# A nanobody against a bacterial ubiquitin-like domain

The target was a bacterial ubiquitin-like domain-containing protein, or possibly one domain of it. Its binding site combined a β-strand, whose backbone offered hydrogen bonds, with the side of a neighbouring helix.

Target sequence: MGKVRVTIMDTTGSKSQEASLPDDAPVRRIVAKLVQMMSLPTTGPDGQPMSYKFHHKASGTQLTDEQTLADANVQDGDVLRLQPEITAGRAIG

The binder was a nanobody (VHH) of 115 residues, starting from this sequence: QLQLVESGGGLVQAGGSMRLSCAASRNIATATVGWHRQAPGKQRELVAKISSGGPLYADSVKGRFTISRDNTKNTVYLQMNSLKVEDTAVYYCAARDPGSEIEYWGQGTQVTVSS

In silico complex, binder last:
């Protein structure tokens, strides 16, 4: 197992933080820890549940929750942006 | 939010001394904090770290460098003595909380040792 050193950008793109992340863990687990450690909001302005996804700048793709950073070929020095998304969960009656 | 800011770098003559500081934006008393360095064209390498088990040093700096922690200031120091030209590098502070797989890095401070 290894680590990859990346720059994590916040949702606005105005702040960045360099971190070493495990390259063999699911993206959803890494994101959950970053949300907690960075105290990011988990509800939107309207009280809707909200989650975050990684956007990989070098490839221009959003990473899936199930893949690892190794799966996505994330390299040292790459930028990952935390993108907020409103979590779907409403029942349609 | 954890932010790490290194300071204290600059130009120093070989044989000289310099002290680097890593100031954290929050309490890091239980964290593992390390100093790493990256010379031009080389990979970033561990220099020293301090954890609950005490300090650990790379062989290349043992006896010359000392890592220490001041928890009242949320600051970790690297005292560098008997500096050599090969110690020239950007020095980075990194911190990891207990049980975490995620390590946060500072922006780095340049140390240049001239002969």
């Amino acid at each position: 197992m290894g680590k990859v050193r990346v720059t994590i950008m916040d949702t606005t793109g105005s702040k960045s933080q360099e971190a070493s992340l495990p390259d063999d863990a699911p993206v959803r687990r890494i994101v959950a820890k970053l949300v907690q450690m960075m105290s990011l909001p988990t509800t939107g302005p309207d009280g809707q549940p909200m989650s975050y996804k990684f956007h990989h700048k070098a490839s221009g793709t959003q990473l899936t929750d199930e893949q690892t950073l190794a799966d996505a070929n994330v390299q040292d020095g790459d930028v990952l942006r935390l993108q907020p998304e409103i979590t779907a969960g409403r029942a349609i009656g | 939010q954890l932010q790490l800011v290194e300071s204290g770098g600059g130009l120093v003559q070989a044989g000289g001394s310099m002290r680097l500081s890593c100031a954290a934006s929050r309490n890091i008393a239980t964290a593992t904090v390390g100093w790493h360095r990256q010379a031009p064209g080389k990979q970033r390498e561990l220099v020293a770290k301090i954890s609950s088990g005490g300090p650990l040093y790379a062989d290349s700096v043992k006896g010359r460098f000392t890592i220490s922690r001041d928890n009242t200031k949320n600051t970790v120091y690297l005292q560098m003595n008997s500096l050599k030209v090969e110690d020239t590098a950007v020095y980075y502070c990194a911190a990891r909380d207990p049980g975490s797989e995620i390590e946060y890095w500072g922006q780095g401070t340049q140390v240049t040792v001239s002969s």

Residues are numbered sequentially along each chain, without an antibody numbering scheme. All structures and binding effects here were computed, and would need experiments to confirm them.

In the starting model, the binder's third complementarity-determining loop (CDR3) and the framework just beyond it made most of the contacts. Its Glu103 and Trp105 paired backbone to backbone with the target's Ser20 and Glu18, respectively. Its Ile102 rested against the target's Leu21, Leu34 and Met37, and its Arg44 formed a salt bridge with the target's Glu18. Each design was built on the best one so far, the incumbent, and compared with it.

## CDR3 along the strand and helix

With asparagine in place of the binder's Asp97, predicted affinity was about the same as the incumbent's. Both side chains only grazed the target's Met37, so the negative charge apparently contributed little in this setting. Aspartate was retained.

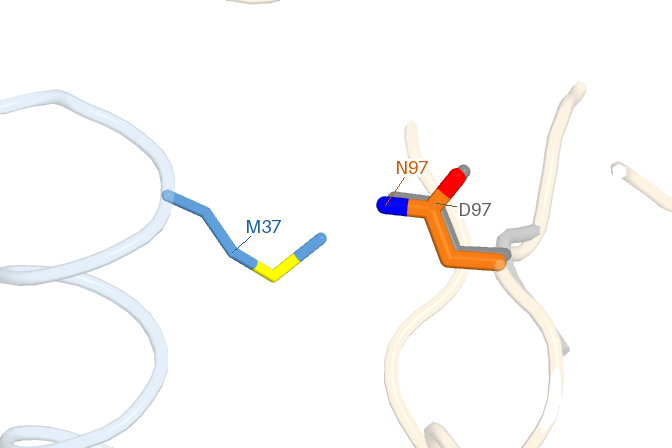
Asparagine in place of Asp97 near the target's Met37, with the old side chain gray, the new one orange and target residues blue. Here and below, any dashes link polar atoms that lie close in one sampled model; some don't hold up in repeat predictions, and the text doesn't count them.

Tyrosine in place of the binder's Ile102 was flagged by the prediction as probably far looser than the incumbent. Isoleucine had fitted against the target's Leu21, Leu34 and Met37, whereas the variant could not be placed reliably. A long aromatic side chain with a polar tip may have suited this hydrophobic patch poorly.

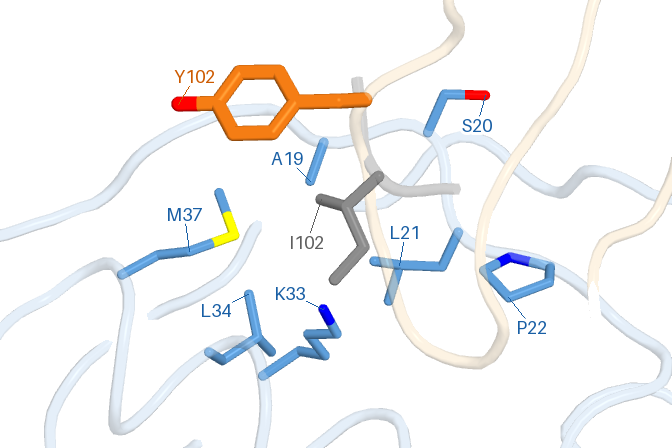
Tyrosine in place of Ile102, with the target's Leu21, Leu34 and Met37 among the residues drawn.

Arginine in place of Glu103, when modelled in the incumbent, seemed strongly unfavorable to binding. Glutamate had shared a backbone hydrogen bond with the target's Ser20, and no dependable pose emerged for the variant. Arginine has the same backbone groups, so that contact did not explain the result, though charge reversal was a plausible cause.

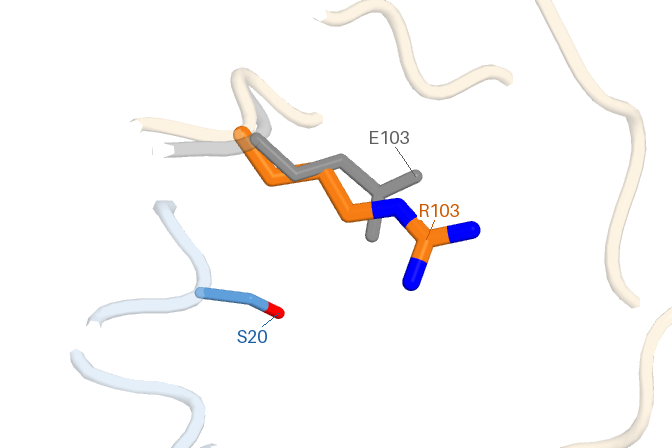
Arginine in place of Glu103, laid onto the earlier pose beside the target's Ser20.

Carrying tyrosines in place of both Glu101 and Ile102, the binder was predicted to be much weaker than the incumbent. Glu101 had lain against the target's Pro22 and made a backbone hydrogen bond to its Lys3, next to the hydrophobic contacts of the binder's Ile102. The variant's position was uncertain. Tyrosine at 102 had already been costly alone, so the part played by 101 remained unknown.

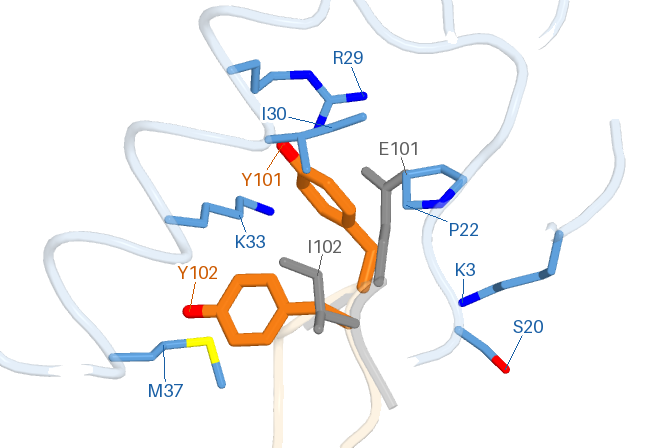
Tyrosines in place of Glu101 and Ile102, laid onto the earlier pose near the target's Lys3, Pro22, Lys33 and Met37.

When the binder had tyrosine in place of Gly99 and asparagine in place of Glu101, predicted binding went down. Gly99 had brushed the target's Lys33 and Glu101 had met its Lys3 and Pro22, but the new contacts could not be assigned with confidence. Glycine permits turns that other residues resist, which may have mattered, although neither substitution was tested alone. The starting design remained the incumbent.

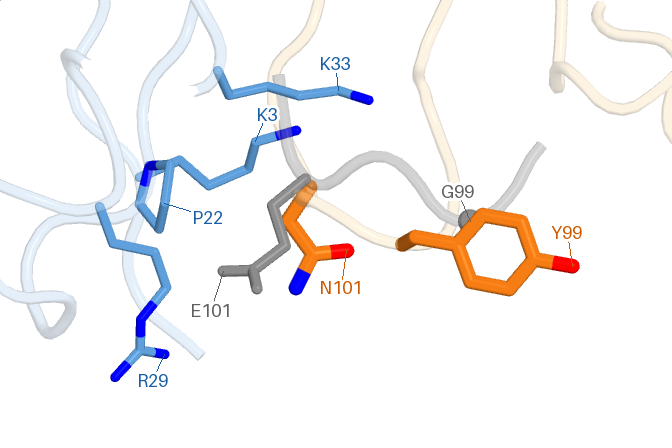
Tyrosine in place of Gly99 and asparagine in place of Glu101, with the target's Lys3, Pro22, Arg29 and Lys33.

## CDR1 and CDR3 around the helix

Applied to the binder's CDR1, tyrosine in place of Ala31 was predicted to be beneficial for binding. Alanine had made no lasting contact, while tyrosine just reached the target's Met37. Elsewhere, the binder's Arg26 settled against that methionine and its Ser100 against the target's Lys33, while its Glu101 left the target's Pro22. Aromatic rings pair well with methionine, but so light a touch suggested that some of the benefit came from these shifts. This design became the incumbent.

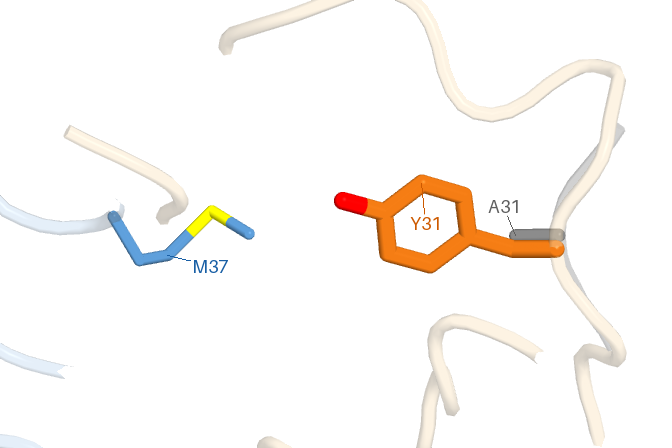
Tyrosine in place of Ala31 beside the target's Met37.

With leucine in place of the binder's Asp97 and proline in place of its Glu101, computed affinity was far lower than the incumbent's. Asp97 had no stable contact at this stage, Glu101 still made its backbone hydrogen bond to the target's Lys3, and the variant had no convincing pose. Proline restricts the backbone and leucine removes a polar group, so either could have disturbed the loop.

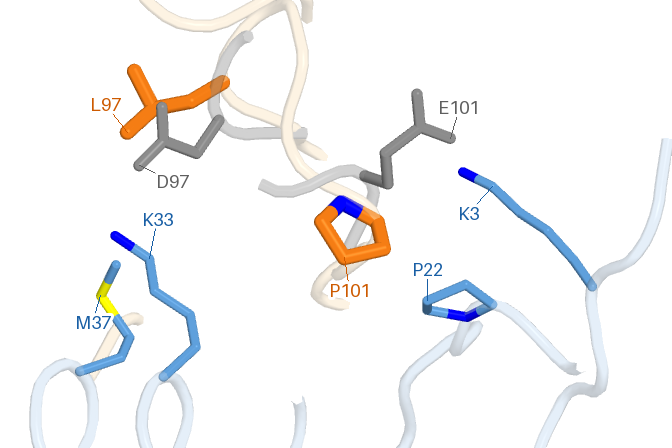
Leucine in place of Asp97 and proline in place of Glu101, laid onto the earlier pose near the target's Lys3, Pro22, Lys33 and Met37.

Tryptophan in place of the binder's Tyr31, together with arginine in place of its Tyr104, was expected to give a much looser complex. Tyr31 had skimmed the target's Met37, and Tyr104 had leaned on its Gln17 and Met37. The variant could not be positioned with any certainty. A larger ring or a new charge near the methionine might have been responsible, but the two could not be separated.

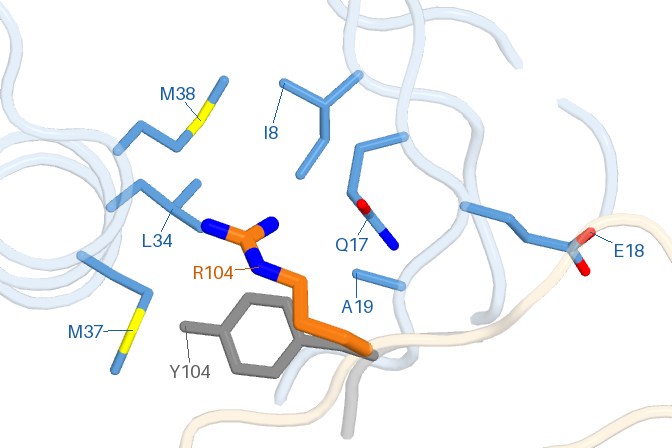
Arginine in place of Tyr104, laid onto the earlier pose near the target's Gln17, Leu34, Met37 and Met38.

Isoleucine in place of Thr32, once built into the incumbent, seemed unfavorable to modelled binding. Neither residue held a contact with the target. However, the binder's Arg26 and Ser100 lost their packing on the target's Met37 and Lys33, while its Glu101 returned to the target's Pro22 and formed a salt bridge with the target's Arg29. The effect was probably indirect, through the seating of the loops, and the new salt bridge did not make up for it.

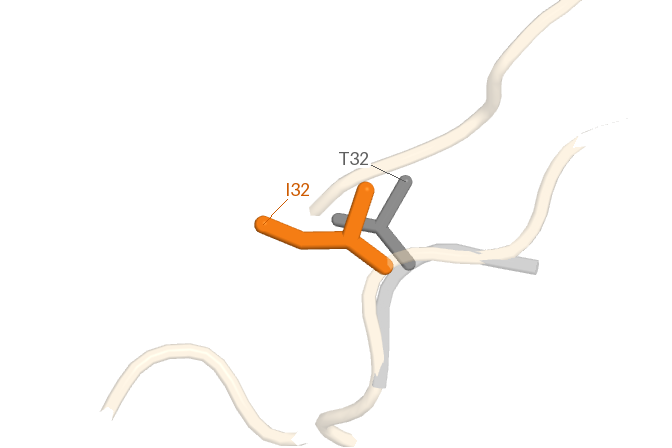
Isoleucine in place of Thr32, with no target residue close enough to be drawn.

## CDR3 from position 97 to 102

Carrying tyrosines in place of Glu101 and Ile102, now alongside Tyr31, the binder was predicted to be about as strong as the incumbent. It sat differently, however. The old residues had met the target's Lys3, Leu21 and Leu34. Tyr101 instead lay against the target's Thr11, Thr12 and Pro84, with a backbone hydrogen bond to its Gln83, and Tyr102 met the target's Pro45, Met50, Pro84 and Ile86. The tie therefore gave no evidence that the original site accepted tyrosines, and the pair was not kept.

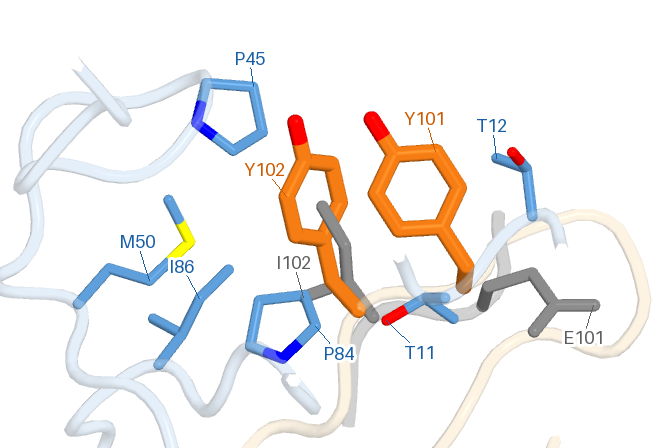
Tyrosines in place of Glu101 and Ile102, with the old binder laid onto the new pose near the target's Thr11, Thr12, Pro45, Met50, Pro84 and Ile86.

When asparagine stood in place of Asp97 in the Tyr31 binder, predicted binding dropped steeply. Aspartate had held no consistent contact and the variant lacked a trustworthy pose, so the contacts offered no explanation. The same substitution had been neutral in the starting design, a reminder that a result belongs to the sequence in which it was obtained.

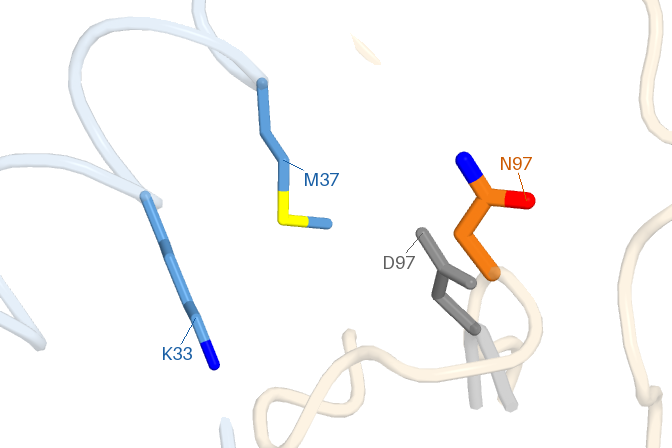
Asparagine in place of Asp97, with the target's Lys33 and Met37.

Phenylalanine in place of the binder's Glu101 was predicted to be highly detrimental to binding. Glutamate's only steady contact had been the backbone hydrogen bond to the target's Lys3, yet the variant found no clear placement. A large nonpolar ring may have been hard to accommodate at this point in the loop.

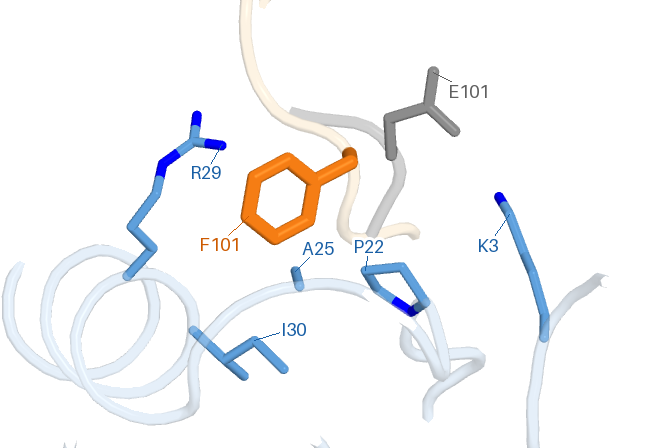
Phenylalanine in place of Glu101, with the target's Lys3, Pro22, Ala25, Arg29 and Ile30.

With isoleucine in place of the binder's Glu101, modelled affinity was far below the incumbent's. The pose was too uncertain to show whether the bond to the target's Lys3 survived. Taken with phenylalanine, this suggested that hydrophobic bulk at 101, whether branched or aromatic, was ill suited to the original binding arrangement.

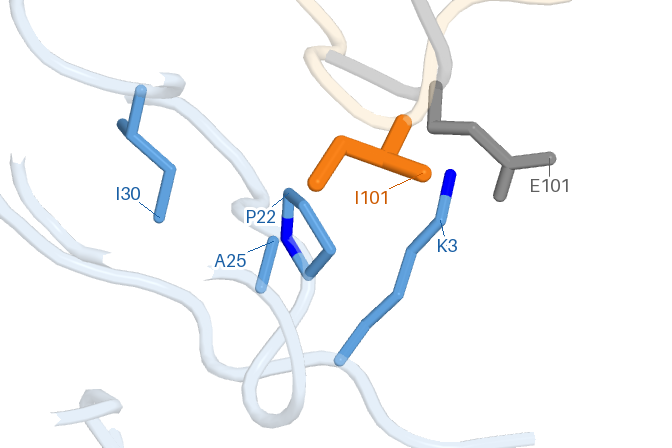
Isoleucine in place of Glu101, laid onto the earlier pose near the target's Lys3, Pro22, Ala25 and Ile30.

Leucine in place of the binder's Ile102 was computed to make binding far looser. Isoleucine had nestled against the target's Leu21 and Leu34, while the leucine design had no reliable binding geometry. The two residues match in size and differ in where they branch, so shape, as well as hydrophobicity, appeared to matter. The incumbent still carried Tyr31 as its only substitution.

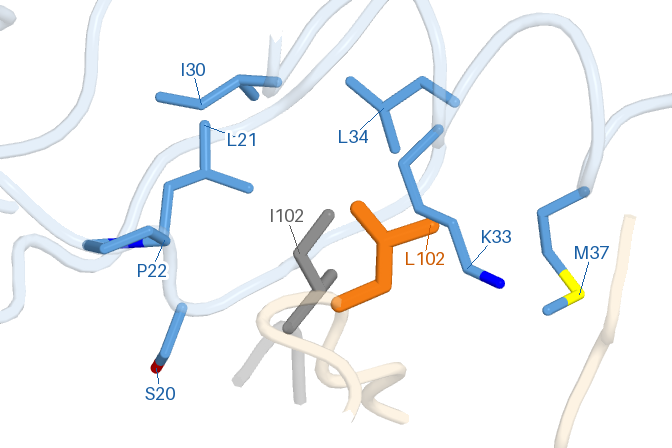
Leucine in place of Ile102, laid onto the earlier pose near the target's Leu21, Ile30, Leu34 and Met37.

## The surface between strand and helix

Leucine in place of Tyr104, when placed in the incumbent, seemed favorable to predicted binding. Like tyrosine, it rested on the target's Gln17 and Met37. Around it, the binder's Leu2 gained a backbone-to-backbone hydrogen bond with the target's Met37, and the binder's Asp97 and Ile102 gained packing on the target's Lys33 and Ile30, respectively. In exchange, the binder's Arg26 lost its packing on that methionine, and its Arg44 and Trp105 came away from the target's Arg5. The smaller side chain may have let the binder sit closer to the helix. This design, with Tyr31 and Leu104, became the incumbent.

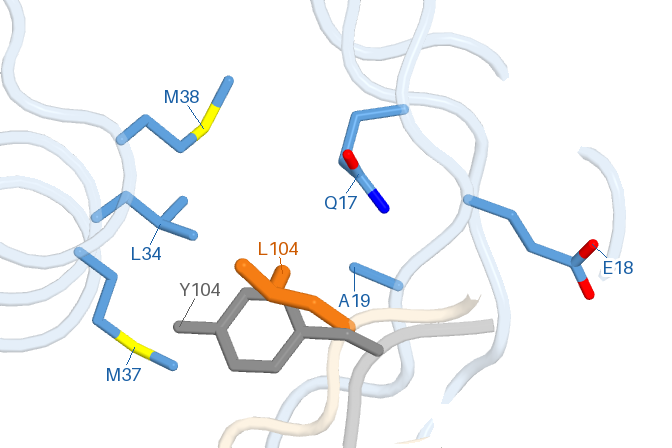
Leucine in place of Tyr104, with the target's Gln17, Ala19, Leu34 and Met37 among the residues drawn.

Carrying tyrosine in place of Ile102, this binder was expected to be far weaker than the incumbent. Isoleucine had touched the target's Leu21, Ile30, Lys33, Leu34 and Met37; tyrosine kept most of these but traded Leu34 for Pro22. The binder's Asp97 and Ser100 also lost their packing on the target's Lys33, and its Glu101 came near the target's similarly charged Asp24. The ring apparently fitted only by displacing the loop, and isoleucine stayed.

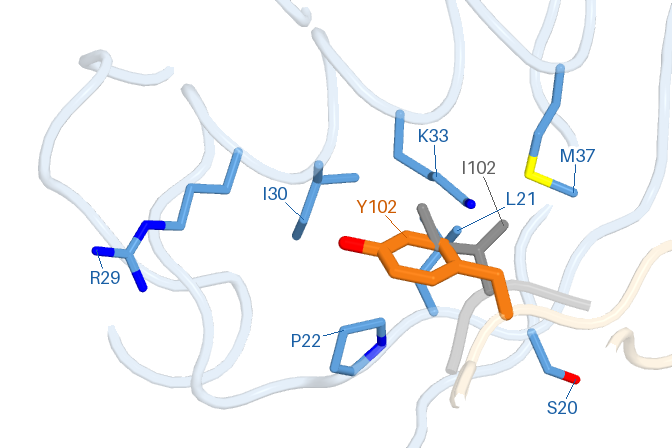
Tyrosine in place of Ile102 near the target's Leu21, Pro22, Ile30, Lys33 and Met37.

## CDR2 and the edge near the target's Lys3

When the binder had aspartate in place of Leu56 and leucine in place of Arg96, predicted binding went up. Position 56, in CDR2, had no persistent contact before or after. Arg96 had none either, while Leu96 lightly touched the target's Lys3. Removing a positive charge near that lysine may have helped, but the contacts explained little and neither substitution could be credited alone. Both passed into the new incumbent.

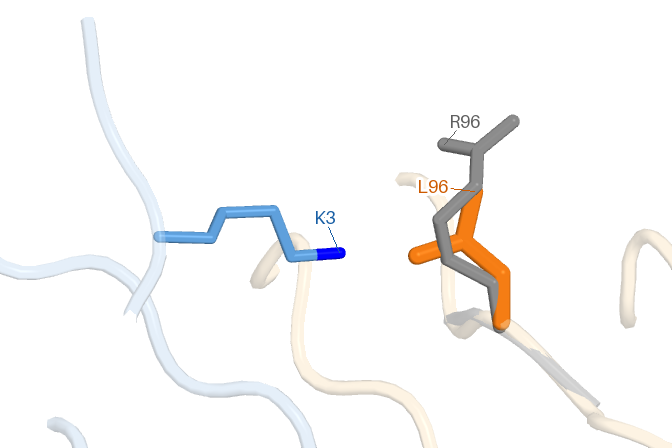
Leucine in place of Arg96 beside the target's Lys3.

Applied to this binder, glycine in place of Glu101 was predicted to be roughly neutral for binding. Glycine preserved the backbone hydrogen bond to the target's Lys3, although the binder's Glu103 lost a salt bridge it had by then formed with that lysine. The side chain at 101 thus seemed dispensable in this background. The incumbent was retained.

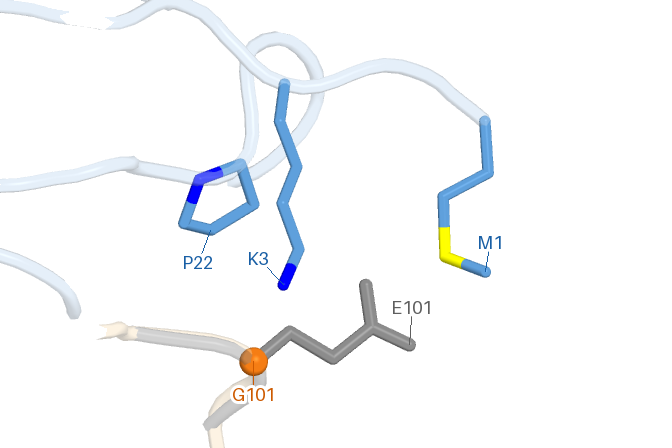
Glycine in place of Glu101, with the target's Met1, Lys3 and Pro22.

## The whole interface

The best design overall carried tyrosine in place of Ala31, aspartate in place of Leu56, and leucines in place of Arg96 and Tyr104. It was predicted to bind far better than the starting design, with a confidently modelled interface.

Its sequence: QLQLVESGGGLVQAGGSMRLSCAASRNIATYTVGWHRQAPGKQRELVAKISSGGPDYADSVKGRFTISRDNTKNTVYLQMNSLKVEDTAVYYCAALDPGSEIELWGQGTQVTVSS

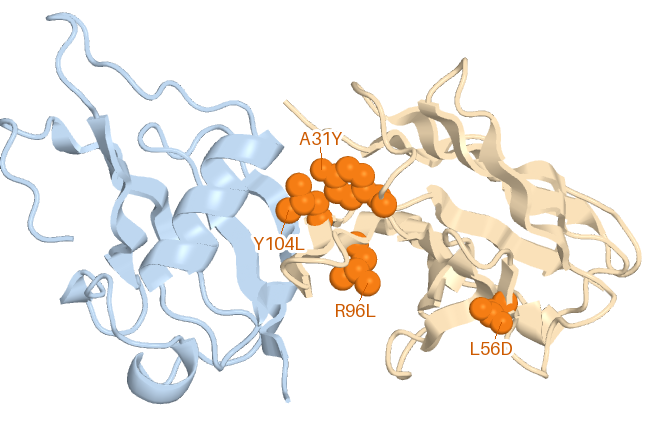
The whole final complex, with the target pale blue, the binder pale orange and the side chains that differ from the start as orange spheres.

The predictions favored a binder that held both strand and helix. Along the strand, the binder's Glu103 and Trp105 paired with the backbone of the target's Ser20 and Glu18. Salt bridges joined the binder's Glu103 to the target's Lys3, and the binder's Arg44 to the target's Glu18. On the helix, the target's Met37 was surrounded by the binder's Leu2, Arg26, Tyr31, Asp97, Ile102 and Leu104, while Asp97 also formed a salt bridge with the target's Lys33.

The preferred binder side chains were a β-branched isoleucine at 102, a modestly sized hydrophobic leucine at 104, an aromatic tyrosine at 31 and acids at 97 and 103, with Asp56 and Leu96 supported only as a pair. Position 101 appeared to work through its backbone and accepted glutamate or glycine. For this site, the predictions argued against bulky hydrophobic residues at 101, tyrosine or even leucine at 102, arginine at 103, isoleucine at 32 and, once Tyr31 was present, asparagine at 97.